A binder for this site must cover greasy helical side chains, including tryptophan, leucine and valine, while accommodating nearby acidic groups and the exposed backbone of a loop and the chain's end. The target is an antitoxin SocA-like Panacea domain-containing protein from Lactobacillaceae, and the binder is an antibody Fv.

Target sequence: MVKYSYNDVADWFLVEGKGKISPKKLQKLVYYAYAWVLTLLNDSSEELNIRLFDDAKFEAWVHGPVLRDLHAEYASYGFENIEEPKEQPEFVEDIQDILEQVWEVYGNYSADQLESMTHQEKPWRNARKDLSPLDSSSTLIDDRDIFNCYIQRVG

Starting antibody: VH: QVQLQQSGAELVRPGTSVKVSCKASGYGISILILQWIKQRPGQGLEWIGVIDLKYDIIDYNANFKGKATLTADKSSSIVYMQLSSLTSDDSAVYFCARIMDVMGRYSVYWGQGTTLTVSS VL: DVVMTQTPLSLPVSLGDQASISCSSSQSLLNSNGDTMLHWYLQKPGQSPKLLIYKVSNRASGVPDRFSGSGSGTYFTLKISRVEAEDLGVYFCSQNLNLRTTFGGGTKLEIK

Modelled complex:
Amino acid sequence: MVKYSYNDVADWFLVEGKGKISPKKLQKLVYYAYAWVLTLLNDSSEELNIRLFDDAKFEAWVHGPVLRDLHAEYASYGFENIEEPKEQPEFVEDIQDILEQVWEVYGNYSADQLESMTHQEKPWRNARKDLSPLDSSSTLIDDRDIFNCYIQRVG
Amino acid sequence: QVQLQQSGAELVRPGTSVKVSCKASGYGISILILQWIKQRPGQGLEWIGVIDLKYDIIDYNANFKGKATLTADKSSSIVYMQLSSLTSDDSAVYFCARIMDVMGRYSVYWGQGTTLTVSS
Amino acid sequence: DVVMTQTPLSLPVSLGDQASISCSSSQSLLNSNGDTMLHWYLQKPGQSPKLLIYKVSNRASGVPDRFSGSGSGTYFTLKISRVEAEDLGVYFCSQNLNLRTTFGGGTKLEIK
């Protein structure tokens, strides 16, 4: 399988969003793409051999799952839309299909709605189970929790 | 690519058995849900049964119990349908169809069909 | 099993006409996720069926917007706003609540 970076995924959504994606929304879209690829391309939570990217890990921040380096890259935009020109990366057909589905389903939600959705899900909640709601944390979100959460939504 | 490839046409004698295969490719094979549908010439669609590999569930239309047997080879991603005690009424095109309900988006991928002719 | 009753059996049209096909179910098709598991297929001669509309009103990928689905409870409708030659064939409604599929009897859309 061709290896991708988290930046490839982020750039893909920035192009699809046509300048209408804030940094918070971008983080959530990249998270959902990662989660669904992890779920759909692996056979069990015991053997998670296929990942959309492996050059960054999601941390369980107050406002949902975050890739630290991606946050640093776009932090200067604050709550504003990221309006940088990007070339759309190419993905193999199965990954391209999954990214298109993620965009179709999640792309119309606001950043705050996407944040709320991640707060309702076990991967983020488990990573924060010993924390108060406002505690800062860099605790990594467990890929097995992601798989086990999202596999229940496949029929 | 999510695709289904069925085995080729069969010409068989009454009273024999036949085994039709459906090979699934693409993502999500561990959660494969695959159904079989019969269609006689010029007729409608008749559901035979389903195999759900996620939960190891097999379910049949009552009209096909004792006629059809569904099995799977998970390692090769092939689902089989065996039809027994064949009669001319079994002559039909048989389709496999993969159901995927992912992210609320519902998709159905169909095999190309396998023509079975039961002839004396 | 859920009985699907489809009408009409044959629907003669002129090209450019609006077409309407009805389907009823013997019980609710609502699943535990809040989805109504009612789908529409088109089958052209010699081909496998193709999904047109899923879960009452959602167009499948690549399906033109002249196709629309509606309905609630146990009564459902497929509409084609302007029939084109490529739309001719047999239409089936289907349900698959609890993974047990049943089909309507089919509607042949054909030229007058």

All structures and binding outcomes here come from computation, and none has been measured. Numbering is sequential along each chain. Antibody residues are marked heavy or light, and unmarked residues belong to the target. Each step modifies the baseline, the best design so far.

## Step 1

Problem: Heavy Y27 packs against L40, L41, D94 and I98 and hydrogen-bonds to D97 and Q101. Heavy I31 contacts I151 and V154, while heavy M100 grazes G155. What do heavy Y27L, I31L and M100S do?

Solution: They are expected to reduce affinity sharply, and no reliable complex emerges. Leucine lacks tyrosine's ring and hydroxyl, a plausible cause, though the three replacements are not separated.

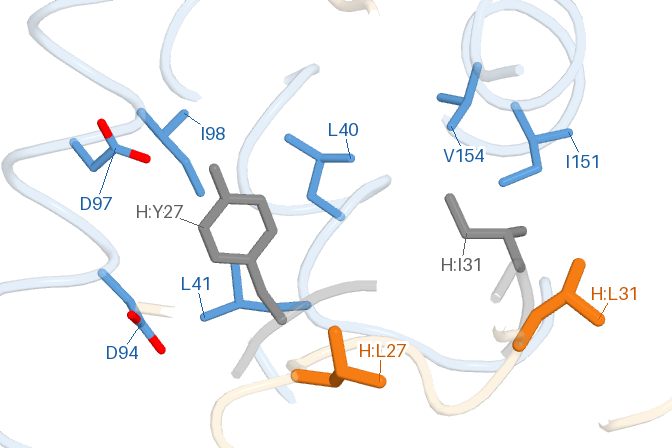
Heavy Y27L and I31L overlaid on the earlier pose near L40, I98 and V154, with old side chains gray, new ones orange and target residues blue. In every panel, a dashed line is a polar contact in that particular model; the description keeps to bonds found in a majority of the models.

## Step 2

Problem: Heavy G28 and D101 form backbone hydrogen bonds with L40 and G155, respectively. How do heavy G28S and D101E fare?

Solution: A large gain in affinity is expected, and this becomes the baseline. Both backbone bonds persist, serine adds a hydrogen bond to D43, and heavy S30 now bonds to that residue's backbone. Firmer anchoring of this loop may outweigh some packing lost by heavy Y27 and I33. The glutamate shows no new contact but could contribute.

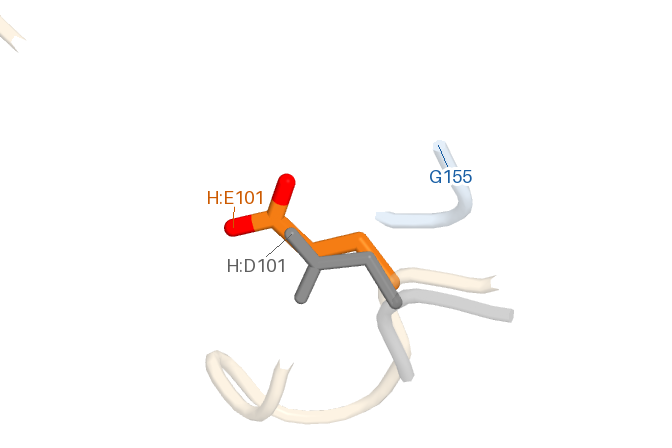
Heavy D101E beside G155.

## Step 3

Problem: Heavy G26 brushes L41 and D94, heavy S28 bonds to L40 and D43, and heavy R105 pairs with E104 and packs against V105. What follows from heavy G26K, S28T and R105Q?

Solution: The set is expected to reduce affinity. Lysine gains a salt bridge to D97, and threonine keeps serine's bonds. However, the E104 salt bridge disappears, as does heavy Q1's backbone bond to D94, and these losses may outweigh the gain.

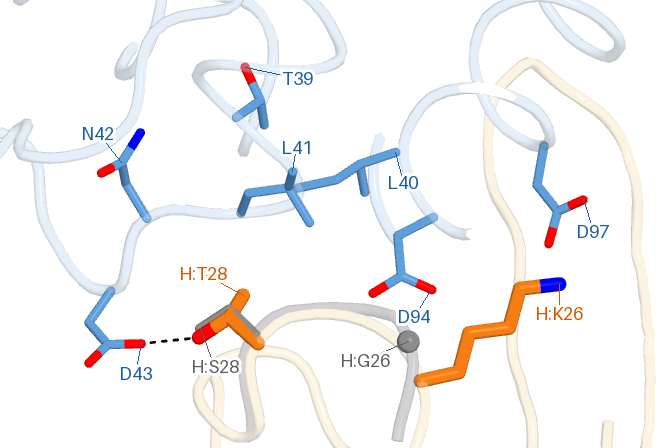
Heavy S28T and G26K near L40, D43 and D97.

## Step 4

Problem: Heavy E101 holds G155 through its backbone, and heavy V102 rests against W36 and L40. What happens with heavy E101D and V102M?

Solution: Expected affinity falls steeply. Aspartate keeps the G155 contacts, while methionine touches L40 and V154 but loses W36. Compact valine may fit beside the tryptophan better, although the return to aspartate could also matter.

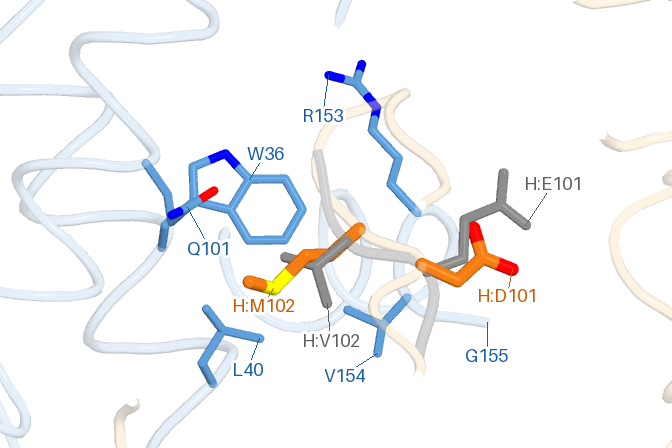
Heavy V102M and E101D near W36, L40, V154 and G155.

## Step 5

Problem: Heavy S30 hydrogen-bonds to the D43 backbone, and heavy R105 pairs with E104. What is the effect of heavy S30R and R105Q?

Solution: Together they are expected to reduce affinity. The new arginine lies against D43 without a salt bridge and loses serine's bond. Glutamine bonds to Q101, but a neutral amide probably compensates poorly for the lost charge pair.

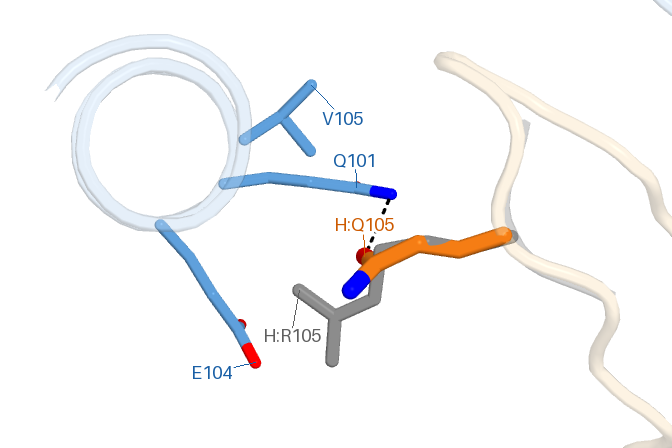
Heavy R105Q near Q101, E104 and V105.

## Step 6

Problem: Heavy I31 packs against V154, and heavy I99 skims G155. How does shortening both, with heavy I31V and I99V, turn out?

Solution: Lower affinity is expected. Heavy V31 touches both I151 and V154, and heavy V99 still skims G155, so the contacts do not explain the decline.

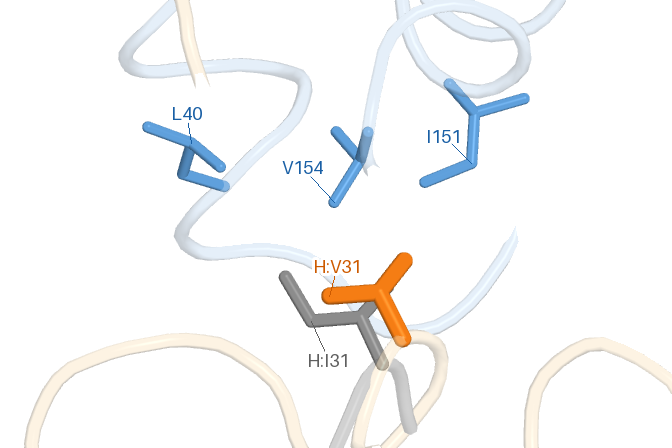
Heavy I31V near L40, I151 and V154.

## Step 7

Problem: Heavy S30 bonds to D43, while heavy M103 nestles among W36, Q101, V102 and V105. What comes of heavy S30R and M103W?

Solution: This pair is expected to reduce affinity greatly, leaving the antibody without a dependable placement. Heavy S30R does less harm in its step 5 pairing, which suggests that rigid, bulky tryptophan fits poorly where flexible methionine sits.

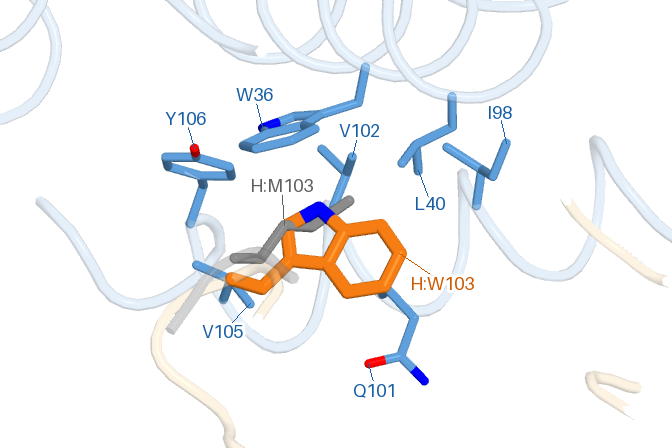
Heavy M103W near W36, Q101, V102 and V105.

## Step 8

Problem: Heavy S28 bonds to L40 and D43, heavy I31 contacts V154, and heavy M100 grazes G155. What do heavy S28G, I31L and M100L bring?

Solution: They are expected to reduce affinity, even though heavy L31 adds contacts with L40 and I151 and heavy I29 gains a backbone bond to D43. Glycine gives up serine's D43 bond and may loosen the antibody loop. Heavy R105 also slips off V105.

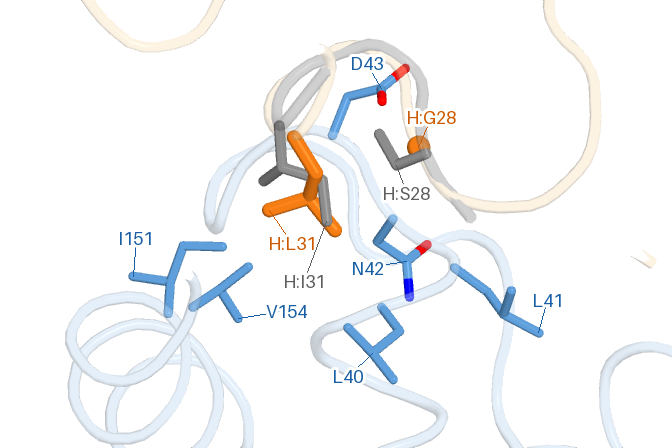
Heavy S28G and I31L near L40, D43, I151 and V154.

## Step 9

Problem: Heavy S28 sits against the L40 to D43 stretch, and heavy M103 occupies the patch beside W36. How do heavy S28R and M103S perform?

Solution: A severe loss of affinity is expected, with no trustworthy binding arrangement. Serine probably leaves the greasy patch unfilled, and arginine may crowd the target loop. Either could be responsible.

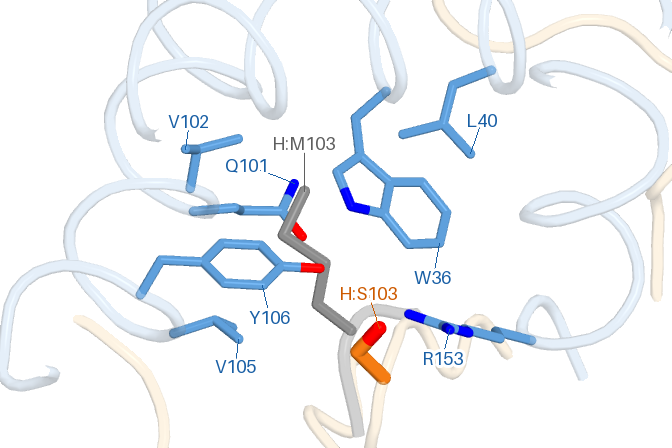
Heavy M103S near W36, V102 and V105.

## Step 10

Problem: Heavy I99 and M100 only brush G155, and light N31 has no lasting target contact. What results from heavy I99L, heavy M100L and light N31D?

Solution: The trio is expected to enhance affinity and is carried forward. Heavy L100 now also grazes V154, but little else changes. The contacts offer no clear explanation, though an effect on antibody loop shape is possible.

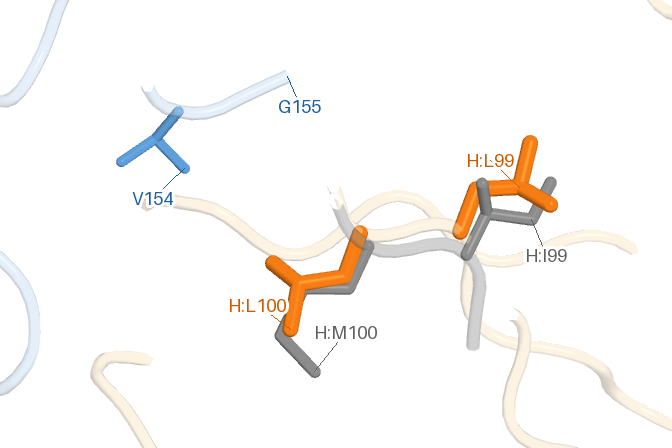
Heavy M100L and I99L near V154 and G155.

## Step 11

Problem: Heavy Y27 covers L40 and I98 and bonds to Q101, while heavy S28 bonds to L40 and D43. What do heavy Y27N and S28Y do?

Solution: Expected affinity drops sharply, and the complex cannot be modelled reliably. Asparagine lacks the ring's hydrophobic surface, and a tyrosine one position along probably cannot stand in for it.

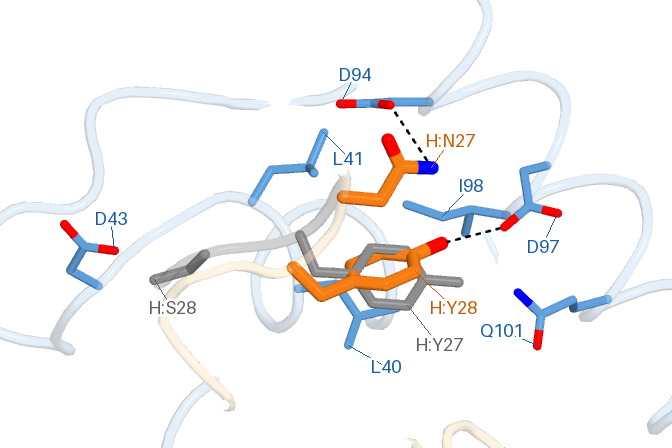
Heavy S28Y and Y27N near L40, D43, I98 and Q101.

## Step 12

Problem: Heavy G26 skims D94, heavy Y27 contacts L40, I98 and Q101, and heavy I31 meets V154. How do heavy G26S, Y27N and I31M fare?

Solution: They are expected to reduce affinity greatly, and no convincing pose appears. Heavy Y27N, shared with step 11, is the likeliest cause, although it is not isolated.

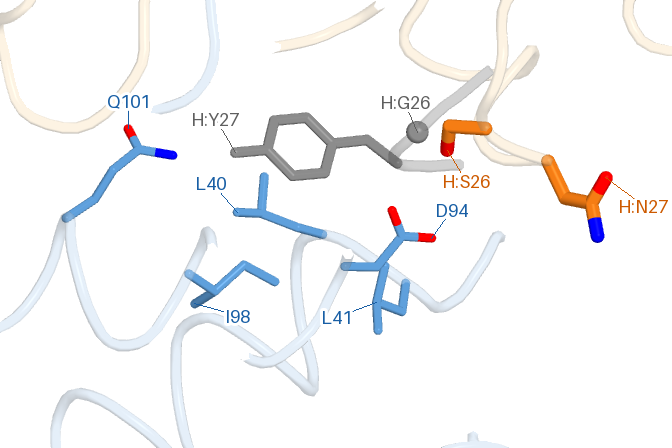
Heavy Y27N and G26S overlaid on the earlier pose near L40, D94 and I98.

## Step 13

Problem: Heavy Y27 and S28 both engage L40, and heavy K54 bonds to the backbone of I151 and V154. What follows from heavy Y27N, S28M and K54L?

Solution: A large reduction in affinity is expected, with the binding geometry left uncertain. Besides the missing ring, leucine's side chain cannot donate lysine's hydrogen bonds, and methionine may be too long for its spot.

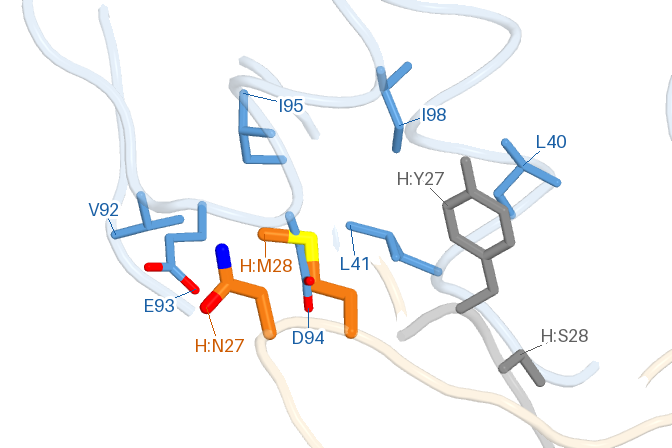
Heavy S28M and Y27N overlaid on the earlier pose near L40, L41 and I98.

## Step 14

Problem: Heavy S28 bonds to L40 and D43, while heavy D52 and Y55 make no persistent target contact. What happens with heavy S28A, D52S and Y55D?

Solution: This combination is expected to enhance affinity and becomes the baseline. Alanine keeps the L40 backbone bond and packs against L41, N42 and D43. Heavy S30 gains bonds to D43, apparently taking over from the lost hydroxyl. Heavy K54 trades its I151 bond for contact with G155, so the other two replacements may help indirectly.

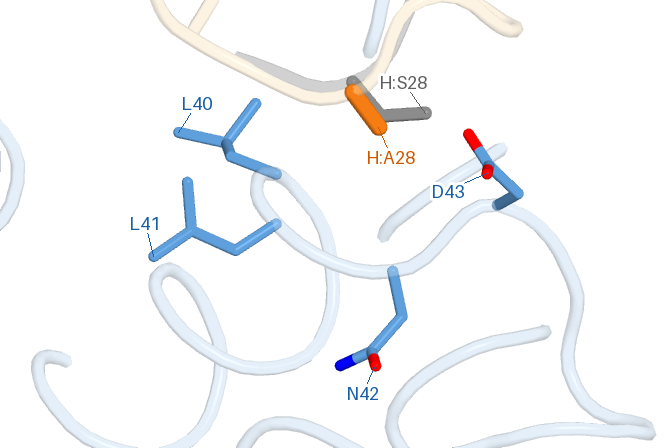
Heavy S28A beside L40, L41, N42 and D43.

## Step 15

Problem: Heavy Y27 packs against L40 and I98 and bonds to D97 and Q101. Heavy I33 grazes G155, and heavy L100 grazes V154 and G155. What do heavy Y27M, I33N and L100I yield?

Solution: They are expected to reduce affinity. Methionine retains only L40, and the other two positions lose marginal contacts. A greasy chain alone seems unable to do tyrosine's polar and nonpolar jobs.

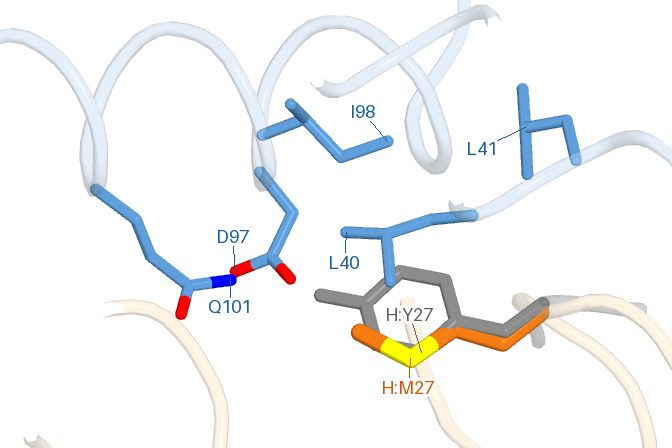
Heavy Y27M near L40, D97, I98 and Q101.

## Step 16

Problem: Heavy Y27 hydrogen-bonds to D97 and Q101, and heavy S30 bonds to both the backbone and side chain of D43. How do heavy Y27W and S30D turn out?

Solution: Affinity is expected to fall. Tryptophan packs broadly but makes neither hydrogen bond. Aspartate loses serine's bonds and places a negative charge beside D43, while heavy A28 loses its packing. Repulsion and the missing bonds probably both contribute.

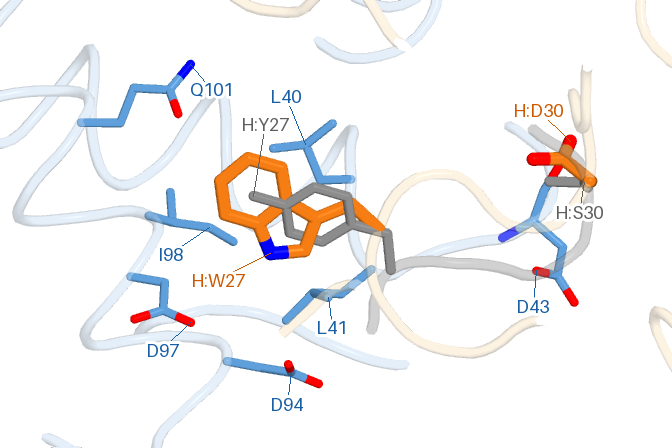
Heavy Y27W and S30D near L40, D43, D97 and Q101.

## What this target wants

The best design comes from step 14 and is expected to enhance affinity greatly over the start. It carries heavy G28A, D52S, Y55D, I99L, M100L and D101E, plus light N31D.

Final antibody: VH: QVQLQQSGAELVRPGTSVKVSCKASGYAISILILQWIKQRPGQGLEWIGVISLKDDIIDYNANFKGKATLTADKSSSIVYMQLSSLTSDDSAVYFCARLLEVMGRYSVYWGQGTTLTVSS VL: DVVMTQTPLSLPVSLGDQASISCSSSQSLLDSNGDTMLHWYLQKPGQSPKLLIYKVSNRASGVPDRFSGSGSGTYFTLKISRVEAEDLGVYFCSQNLNLRTTFGGGTKLEIK

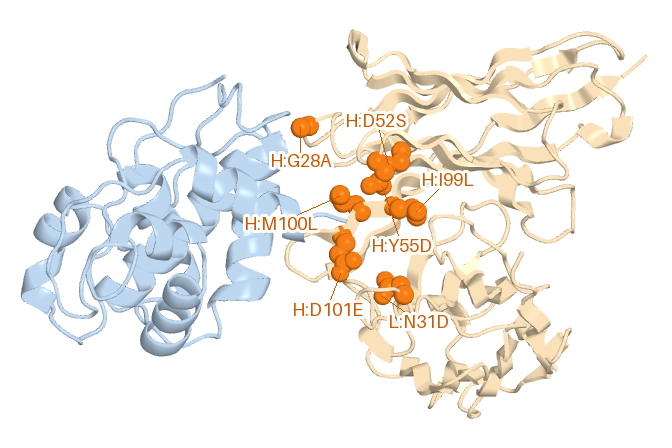
The final complex, with the target pale blue, the antibody pale orange and side chains that differ from the start as orange spheres.

Because the replacements come in groups, preferences at single positions are inferences. The predictions favor tyrosine at heavy 27, with its ring on L40 and I98 and its hydroxyl available to D97 and Q101. Along the L40 to D43 stretch, they favor small alanine or serine at heavy 28 and hydrogen-bonding serine at heavy 30.

The patch around W36 is best served by compact valine at heavy 102 and flexible methionine at heavy 103, with arginine at heavy 105 pairing with E104. At the target's end, heavy I31 and K54 pack against V154, while heavy E101 holds G155 through its backbone.

The predictions disfavor replacing heavy Y27, putting bulk at heavy 28 or charge at heavy 30, making heavy 103 much larger or smaller, and neutralizing heavy 105.